# Editing a minibinder against an *Austropuccinia psidii* DUF4219 protein

The target is a DUF4219 domain-containing protein from *Austropuccinia psidii* MF-1.

Target sequence: MTDNNVEKEILTIPVLDGTNYSEWSVRMTILLWSKKLLDICEKEPEPGISAAATNQWTKASYNAVSLITACVSNKVFIEVIKLNTTNSYLLWTKLKDKYASKKATN

Starting binder, the first template: SAGNDLAYKLFRKKVIKLGNKYIDEFAADPNDKEGTLDKVRAAFNKAKKEYKKQVDKVADSEEEKAELKKEGDTLYDFGVKMVEEVLDATIAAN

Predicted complex (target, then binder):
Amino acid sequence: MTDNNVEKEILTIPVLDGTNYSEWSVRMTILLWSKKLLDICEKEPEPGISAAATNQWTKASYNAVSLITACVSNKVFIEVIKLNTTNSYLLWTKLKDKYASKKATN
Amino acid sequence: SAGNDLAYKLFRKKVIKLGNKYIDEFAADPNDKEGTLDKVRAAFNKAKKEYKKQVDKVADSEEEKAELKKEGDTLYDFGVKMVEEVLDATIAAN
């Protein structure tokens, strides 16, 4: 049931292709928020948190990265792996930096 | 090409799905990191081999084949790195 609901939600999100960051980011933000993952995309954990808290964050980060990258084009995904990061905050920030100022030229 | 794009998309989806599987298995029994990574590498390598077979069928030139196969190797490496980071965090928490 949970996996089926995630698949339906992903199907409503456009594929990020470098021309549609504004629409993509709004829909992706709502998805991440609904899954309690938006916070870990918008900030890193405080220094000195416990190993257990770090593990919880790292697992949440993996899940957030998985959701985000399920909704990007192959070309965008290749750019993601060039960033060489598995950190949801860094990924979310870099996608914003790279695509948020891009305007549709057509 | 559309065939190359589909092959890569299927490969990256398998990396994510299989990564989640082994992360969950390790969380349930976190006693053998290297054994888990061996399973991850075997599963990702099988998916990479299928990807490379599709590239051989659908790519337009030998130059394109080489580039797409290199991209497959890069995705493999990234997938293993992602899983290992989660396994390390699991070990540190236990």
């Amino acid at each position: 049931m949970t996996d089926n609901n995630v698949e339906k939600e992903i199907l409503t999100i456009p594929v990020l292709d470098g021309t549609n960051y504004s629409e993509w980011s709004v829909r992706m933000t709502i998805l991440l928020w609904s899954k309690k993952l938006l916070d870990i995309c918008e900030k890193e954990p405080e220094p000195g948190i416990s190993a257990a808290a770090t593990n919880q964050w790292t697992k949440a980060s993996y899940n957030a990265v998985s959701l985000i990258t399920a909704c990007v084009s192959n070309k965008v995904f290749i750019e993601v792996i060039k960033l060489n990061t598995t950190n949801s905050y860094l990924l979310w920030t870099k996608l914003k930096d790279k695509y948020a100022s891009k305007k549709a030229t057509n | 090409s559309a065939g190359n794009d589909l092959a890569y998309k299927l490969f990256r989806k398998k990396v994510i799905k299989l990564g989640n599987k082994y992360i969950d298995e390790f969380a349930a029994d976190p006693n053998d990191k290297e054994g888990t990574l061996d399973k991850v590498r075997a599963a990702f390598n099988k998916a990479k081999k299928e990807y490379k077979k599709q590239v051989d069928k659908v790519a337009d030139s030998e130059e394109e084949k080489a580039e797409l196969k290199k991209e497959g190797d890069t995705l493999y490496d990234f997938g293993v790195k992602m899983v290992e980071e989660v396994l390390d965090a699991t070990i540190a928490a236990n």

All structures and changes in binding described here are computer predictions, not laboratory measurements.

## 1. A89Q+A93S

Both alanines sit on binder helix 3 against target N55, and A89 also touches target T58. Predicted binding is much weaker, and the binder cannot be placed reliably. Larger, polar side chains may fit poorly here, though neither edit can be blamed alone.

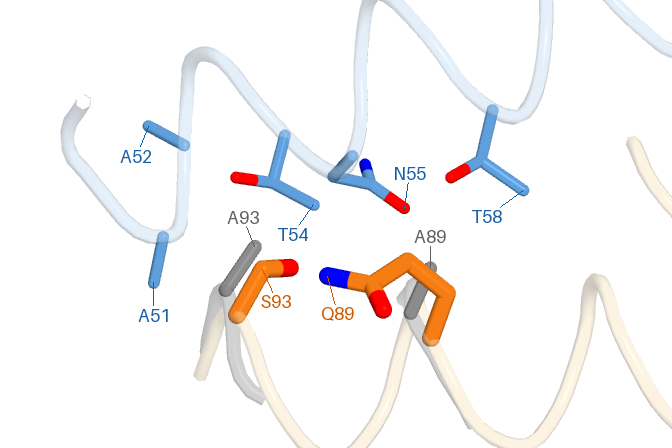
A89Q+A93S near target N55 and T58, with old side chains gray, new ones orange and target residues blue. The close-ups each come from a single predicted structure, whose polar contacts are dashed; a bond that most other predictions lack is treated as absent in the text.

## 2. E71A+A89Q

The edit facing target N55 and T58 is now paired with trimming binder E71, which grazes target I78. Predicted binding is essentially unchanged. Q89 keeps both neighbors, while A71 makes no steady contact. Glutamine can therefore fit, which casts suspicion on A93S in design 1, unless E71A compensates here.

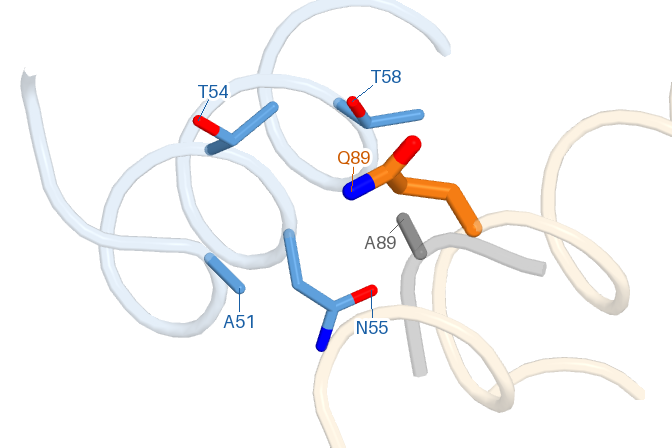
A89Q beside target N55 and T58.

## 3. R12E+A89G

R12, on binder helix 1, hydrogen-bonds to target N74 and the backbone of T69 and V72, and leans on F77. Binder A89 meets target N55 and T58. The pair is predicted to weaken binding, leaving the pose uncertain. Glutamate cannot replace arginine as a hydrogen-bond donor, and glycine may loosen the helix.

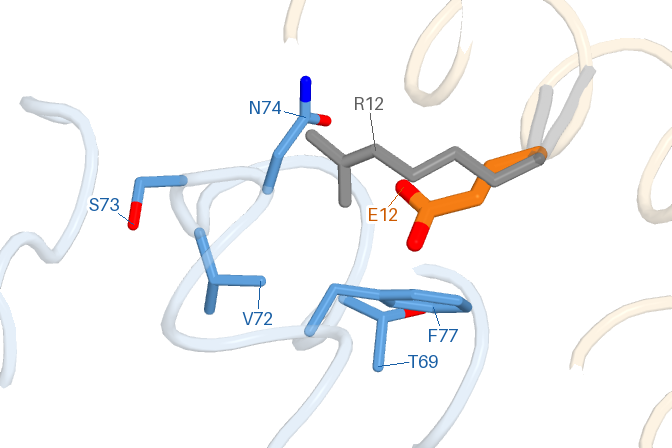
R12E near target T69, V72 and N74, with the variant laid onto the template's pose.

## 4. V86I+A89K

Binder V86 rests against target T58 and Y62, one helical turn from binder A89. Enlarging both makes predicted binding much weaker. No dependable pose emerges, so crowding around target T58 is only a possible explanation.

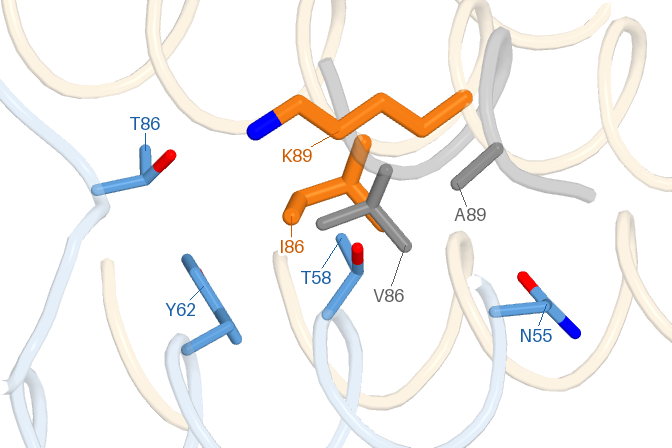
V86I+A89K near target N55, T58 and Y62.

## 5. K9N+A89L

Binder K9 only brushes target N74, whereas A89 sits against target N55 and T58. This design is predicted to weaken binding. Its placement is too uncertain to interpret contacts, but branched leucine may be awkward where alanine fits.

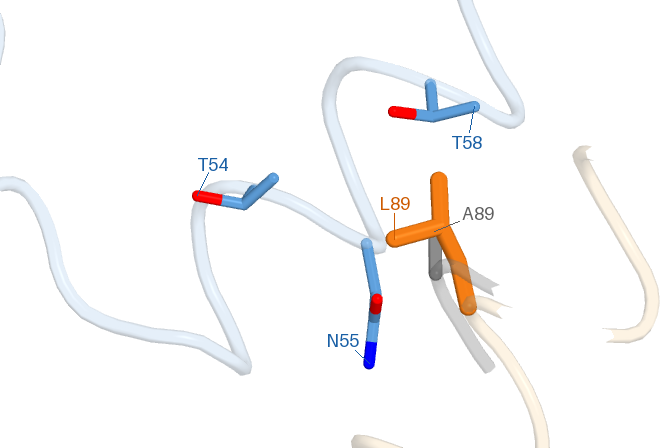
A89L beside target T54, N55 and T58.

## 6. K81R+V86S

Binder K81 hydrogen-bonds to target N84, and V86 covers target T58 and Y62. Predicted binding is weaker, with no trustworthy pose. Serine gives up nonpolar surface and arginine changes hydrogen-bond geometry, so either could contribute.

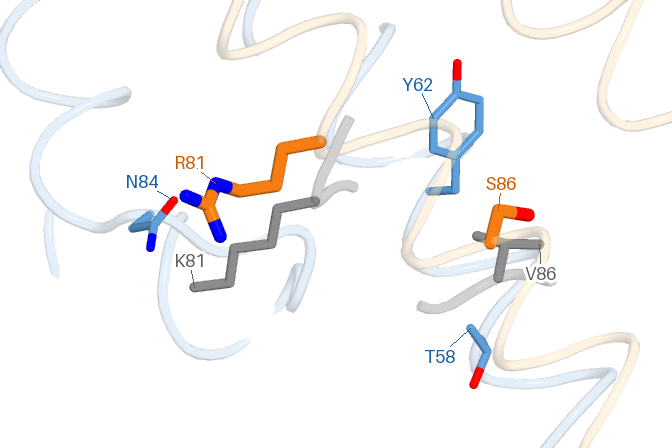
K81R+V86S with target T58, Y62 and N84.

## 7. Y8W+R12V

On helix 1, Y8 touches target N74, F77 and I78, while R12 hydrogen-bonds to target T69, V72 and N74. Predicted binding is much stronger, and this design becomes the template.

W8 now hydrogen-bonds to the backbone of target T69 and lies against A70, N74 and F77. V12 nestles against target S66, T69 and A70, while binder D5 and K9 reach target V15 and I10, respectively. Tryptophan combines a broad ring with a donor, and compact valine may let the helix settle closer. Their separate contributions are unknown.

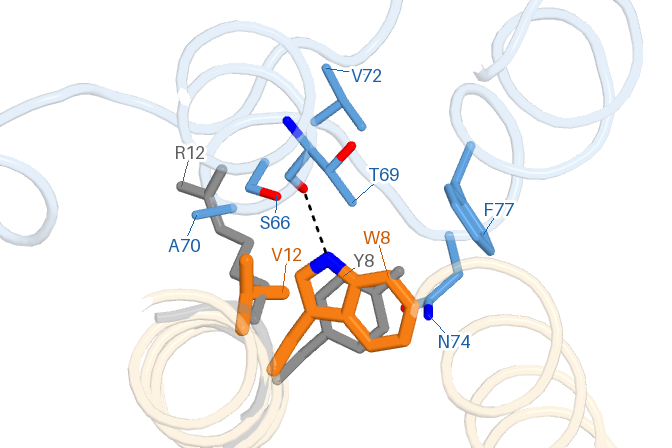
Y8W+R12V near target T69, A70 and F77, with the old binder laid onto the new pose.

## 8. F78V+G79S

Binder F78 spans target V65, F77, I81 and T85, and G79 skims target Y62. Predicted binding hardly changes, so the template stays. V78 touches target K82 instead, and S79 remains marginal. The contacts do not explain why losing the ring costs so little.

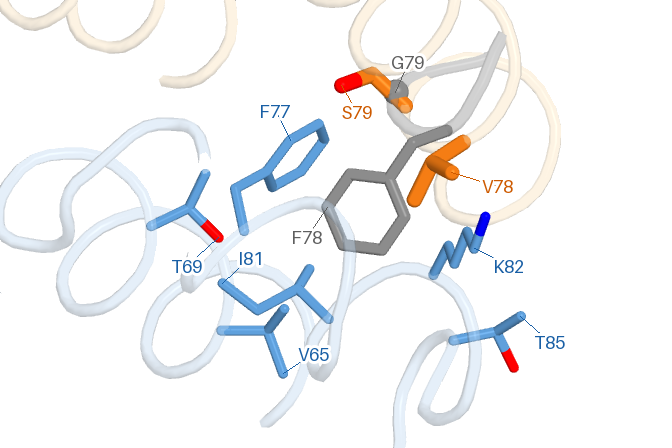
F78V+G79S near target V65, F77, I81 and K82.

## 9. A2E+N94Q

These residues lie at opposite ends of the binder chain, without steady target contacts. Predicted binding stays level. Neither replacement engages the target, which probably explains the tolerance.

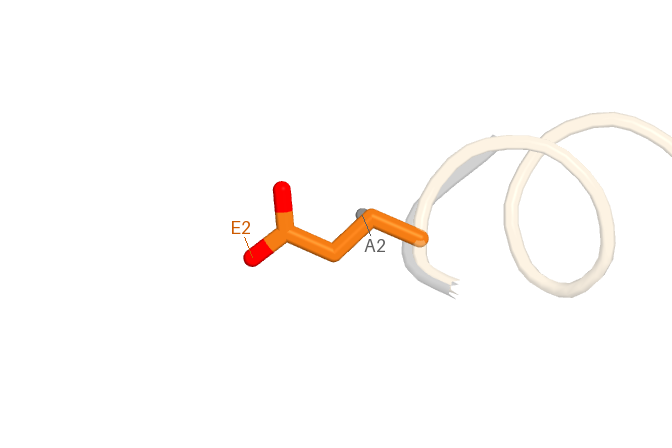
A2E, with no target residue close enough to draw.

## 10. F78L+T90S

Binder F78 covers the largely nonpolar patch around target F77, and T90 hydrogen-bonds to target N55. The edits leave predicted binding about the same. L78 still touches target F77 and T85, and S90 keeps a backbone hydrogen bond to target N55, apparently preserving enough of each role.

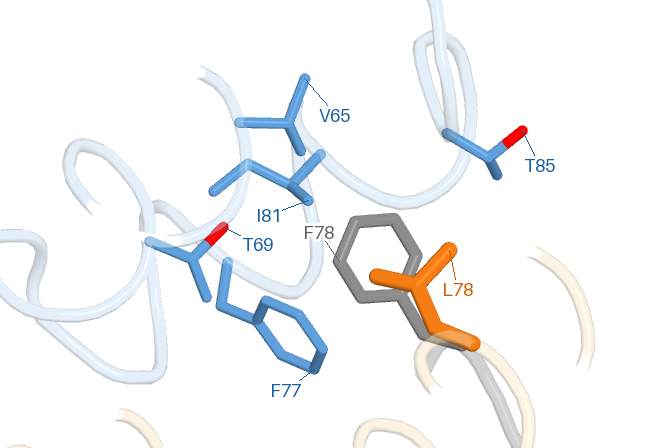
F78L among target V65, F77, I81 and T85.

## 11. E71A+T74L

On helix 3, E71 now lies against target N74 and I78, and binder T74 against target F77, I78 and K82. The pair is predicted to strengthen binding, and both edits join the template.

A71 keeps the same neighbors, L74 only grazes target F77, I78 and I81, and binder E67 gains contact with target K75. Less polar side chains may suit this greasy patch. E71A brought no gain in design 2, but its partner and template differed, so T74L cannot take sole credit.

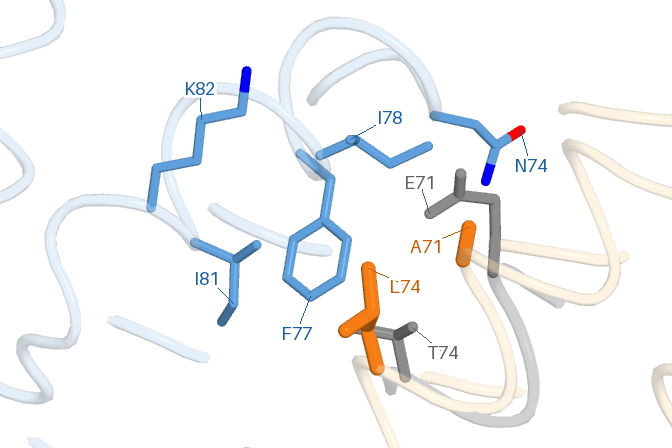
E71A+T74L near target N74, F77, I78 and I81.

## 12. I16A+L68A

Binder I16 contacts target S66 and L67, and L68 contacts target N74. With both shortened, predicted binding is similar and the template is kept. A16 makes a backbone hydrogen bond to target Y62, while A68 scarcely reaches target N74. A new hydrogen bond from binder N4 to target N74 may help offset lost packing.

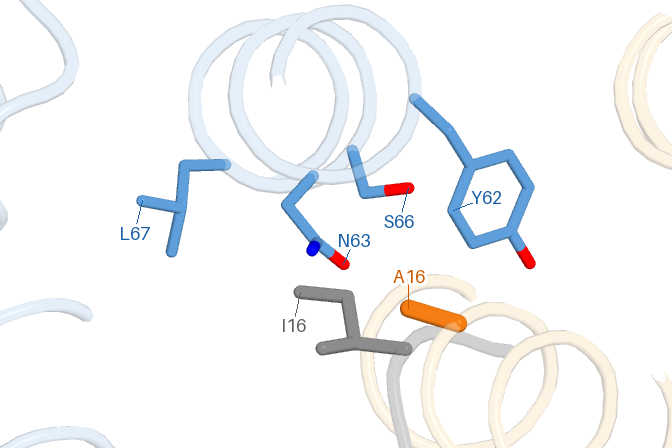
I16A near target Y62, S66 and L67.

## 13. I16L+L75M

Binder I16 faces target S66 and L67, while L75 rests on target F77. No clear change in binding is predicted. Both replacements keep those neighbors, with L16 adding target N63 and M75 adding target T69. Similar nonpolar side chains seem interchangeable here.

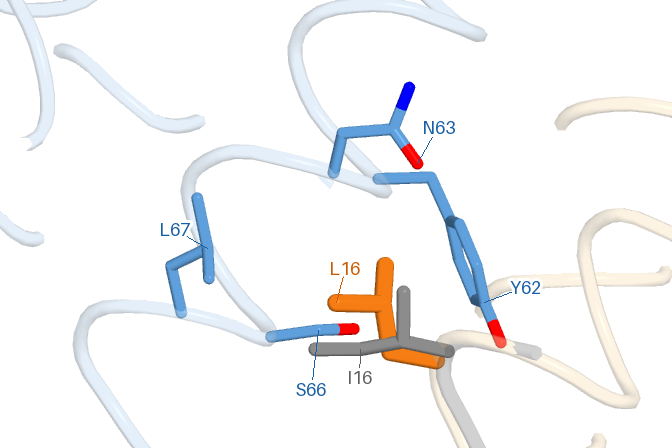
I16L beside target N63, S66 and L67.

## 14. K9Y+A89N

Binder K9 now hydrogen-bonds to the backbone of target I10 and I13, and A89 still meets target N55 and T58. Predicted binding is weaker. Y9 hydrogen-bonds to target E9 instead, and binder K13 switches its salt bridge from target E7 to E9. N89 keeps alanine's neighbors. Losing lysine's backbone bonds may matter, although asparagine could share the blame.

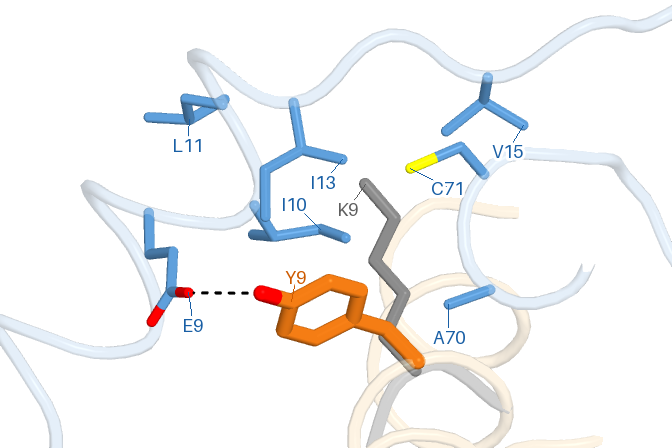
K9Y near target E9, I10 and I13.

## 15. G19I+N20Y

On helix 1, G19 lightly touches target Y62 and N20 hydrogen-bonds to target N63. These edits are predicted to weaken binding greatly. Y20 still bonds to target N63 and adds Y62, but I19 finds no steady partner, and binder W8 loses its bond to target T69. The added bulk may displace the helix.

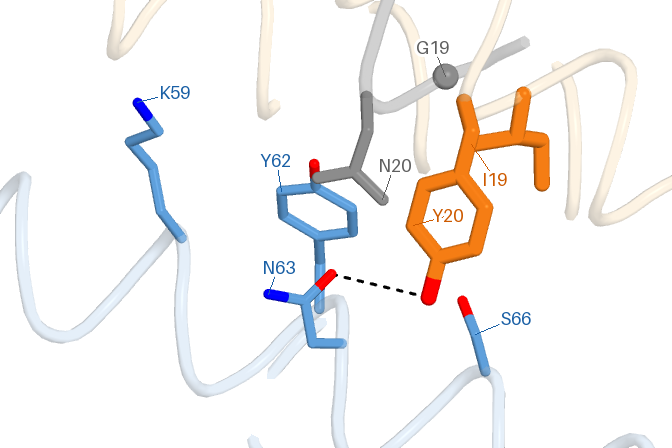
G19I+N20Y near target Y62 and N63.

## 16. I16F+E85L

Binder I16 sits against target S66 and L67, and E85 hydrogen-bonds to target T86. Predicted binding holds about steady. F16 spreads over target Y62, V65 and S66, L85 loses the hydrogen bond, and binder W8 loses its bond to target T69. New aromatic packing may balance those losses.

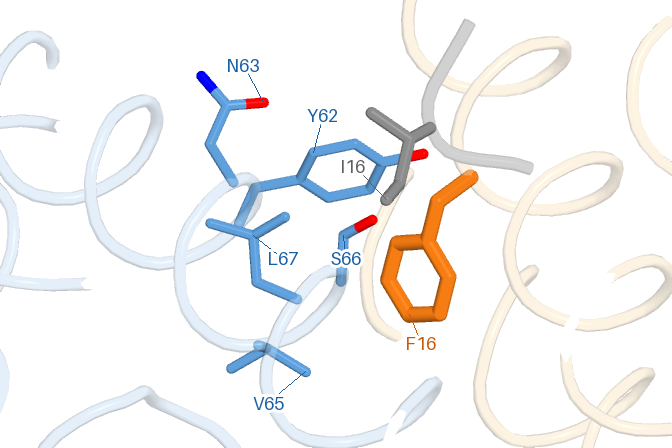
I16F beside target Y62, V65 and S66.

## 17. N20E+A89V

Binder N20 hydrogen-bonds to target N63, and A89 abuts target N55 and T58. Replacing them gives weaker predicted binding. E20 only skims target Y62 and N63, V89 keeps the old neighbors, and binder W8 loses contact with target T69 and A70. The missing bond to target N63 or valine's poorer fit in a helix could be responsible.

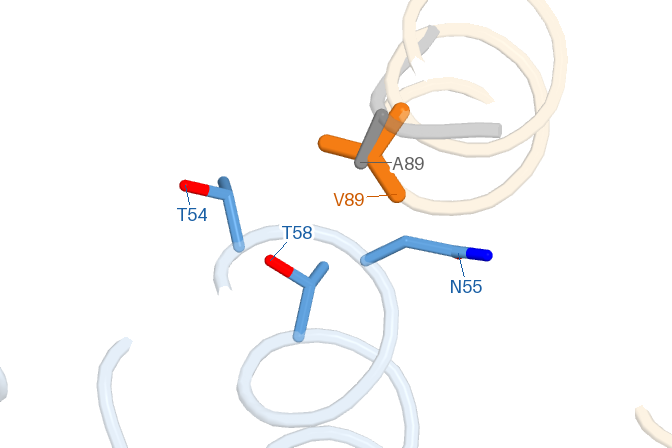
A89V beside target N55 and T58.

## What the predictions favor

The best design overall is design 11, which carries Y8W+R12V+E71A+T74L. Its predicted binding is much stronger than the starting binder's, and its interface is modelled with confidence.

Final sequence: SAGNDLAWKLFVKKVIKLGNKYIDEFAADPNDKEGTLDKVRAAFNKAKKEYKKQVDKVADSEEEKAELKKAGDLLYDFGVKMVEEVLDATIAAN

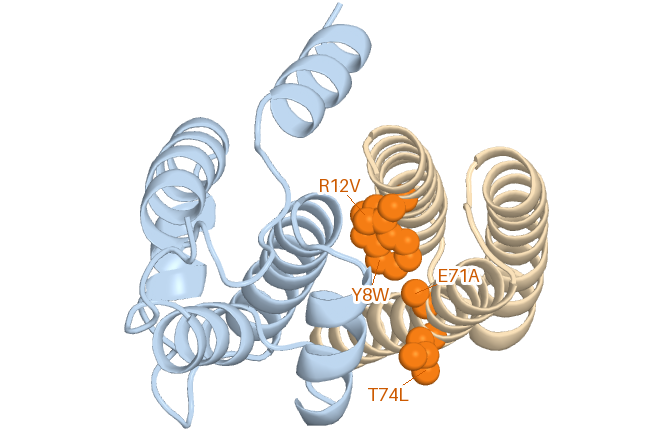
The final complex, with the target pale blue, the binder pale orange and side chains that differ from the start as orange spheres.

On binder helix 1, the predictions favor tryptophan at 8 together with compact valine at 12, covering the surface around target T69 and A70. They also favor keeping K9 as a donor to the target backbone, G19 small, and N20 as a neutral partner for target N63, although these were only tested in paired edits.

On helix 3, nonpolar A71 and L74 are favored together near target I78. Binder K81 supplies a hydrogen bond to target N84, V86 provides nonpolar packing against target T58, and small A89 and A93 fit beside target N55. Binder positions 16 and 78 accept nonpolar side chains of varied size, and the edits at the chain ends make little difference.

The changes to avoid are bulk at binder positions 19 and 20 together, and most replacements of A89: every design altering it has weaker predicted binding except E71A+A89Q.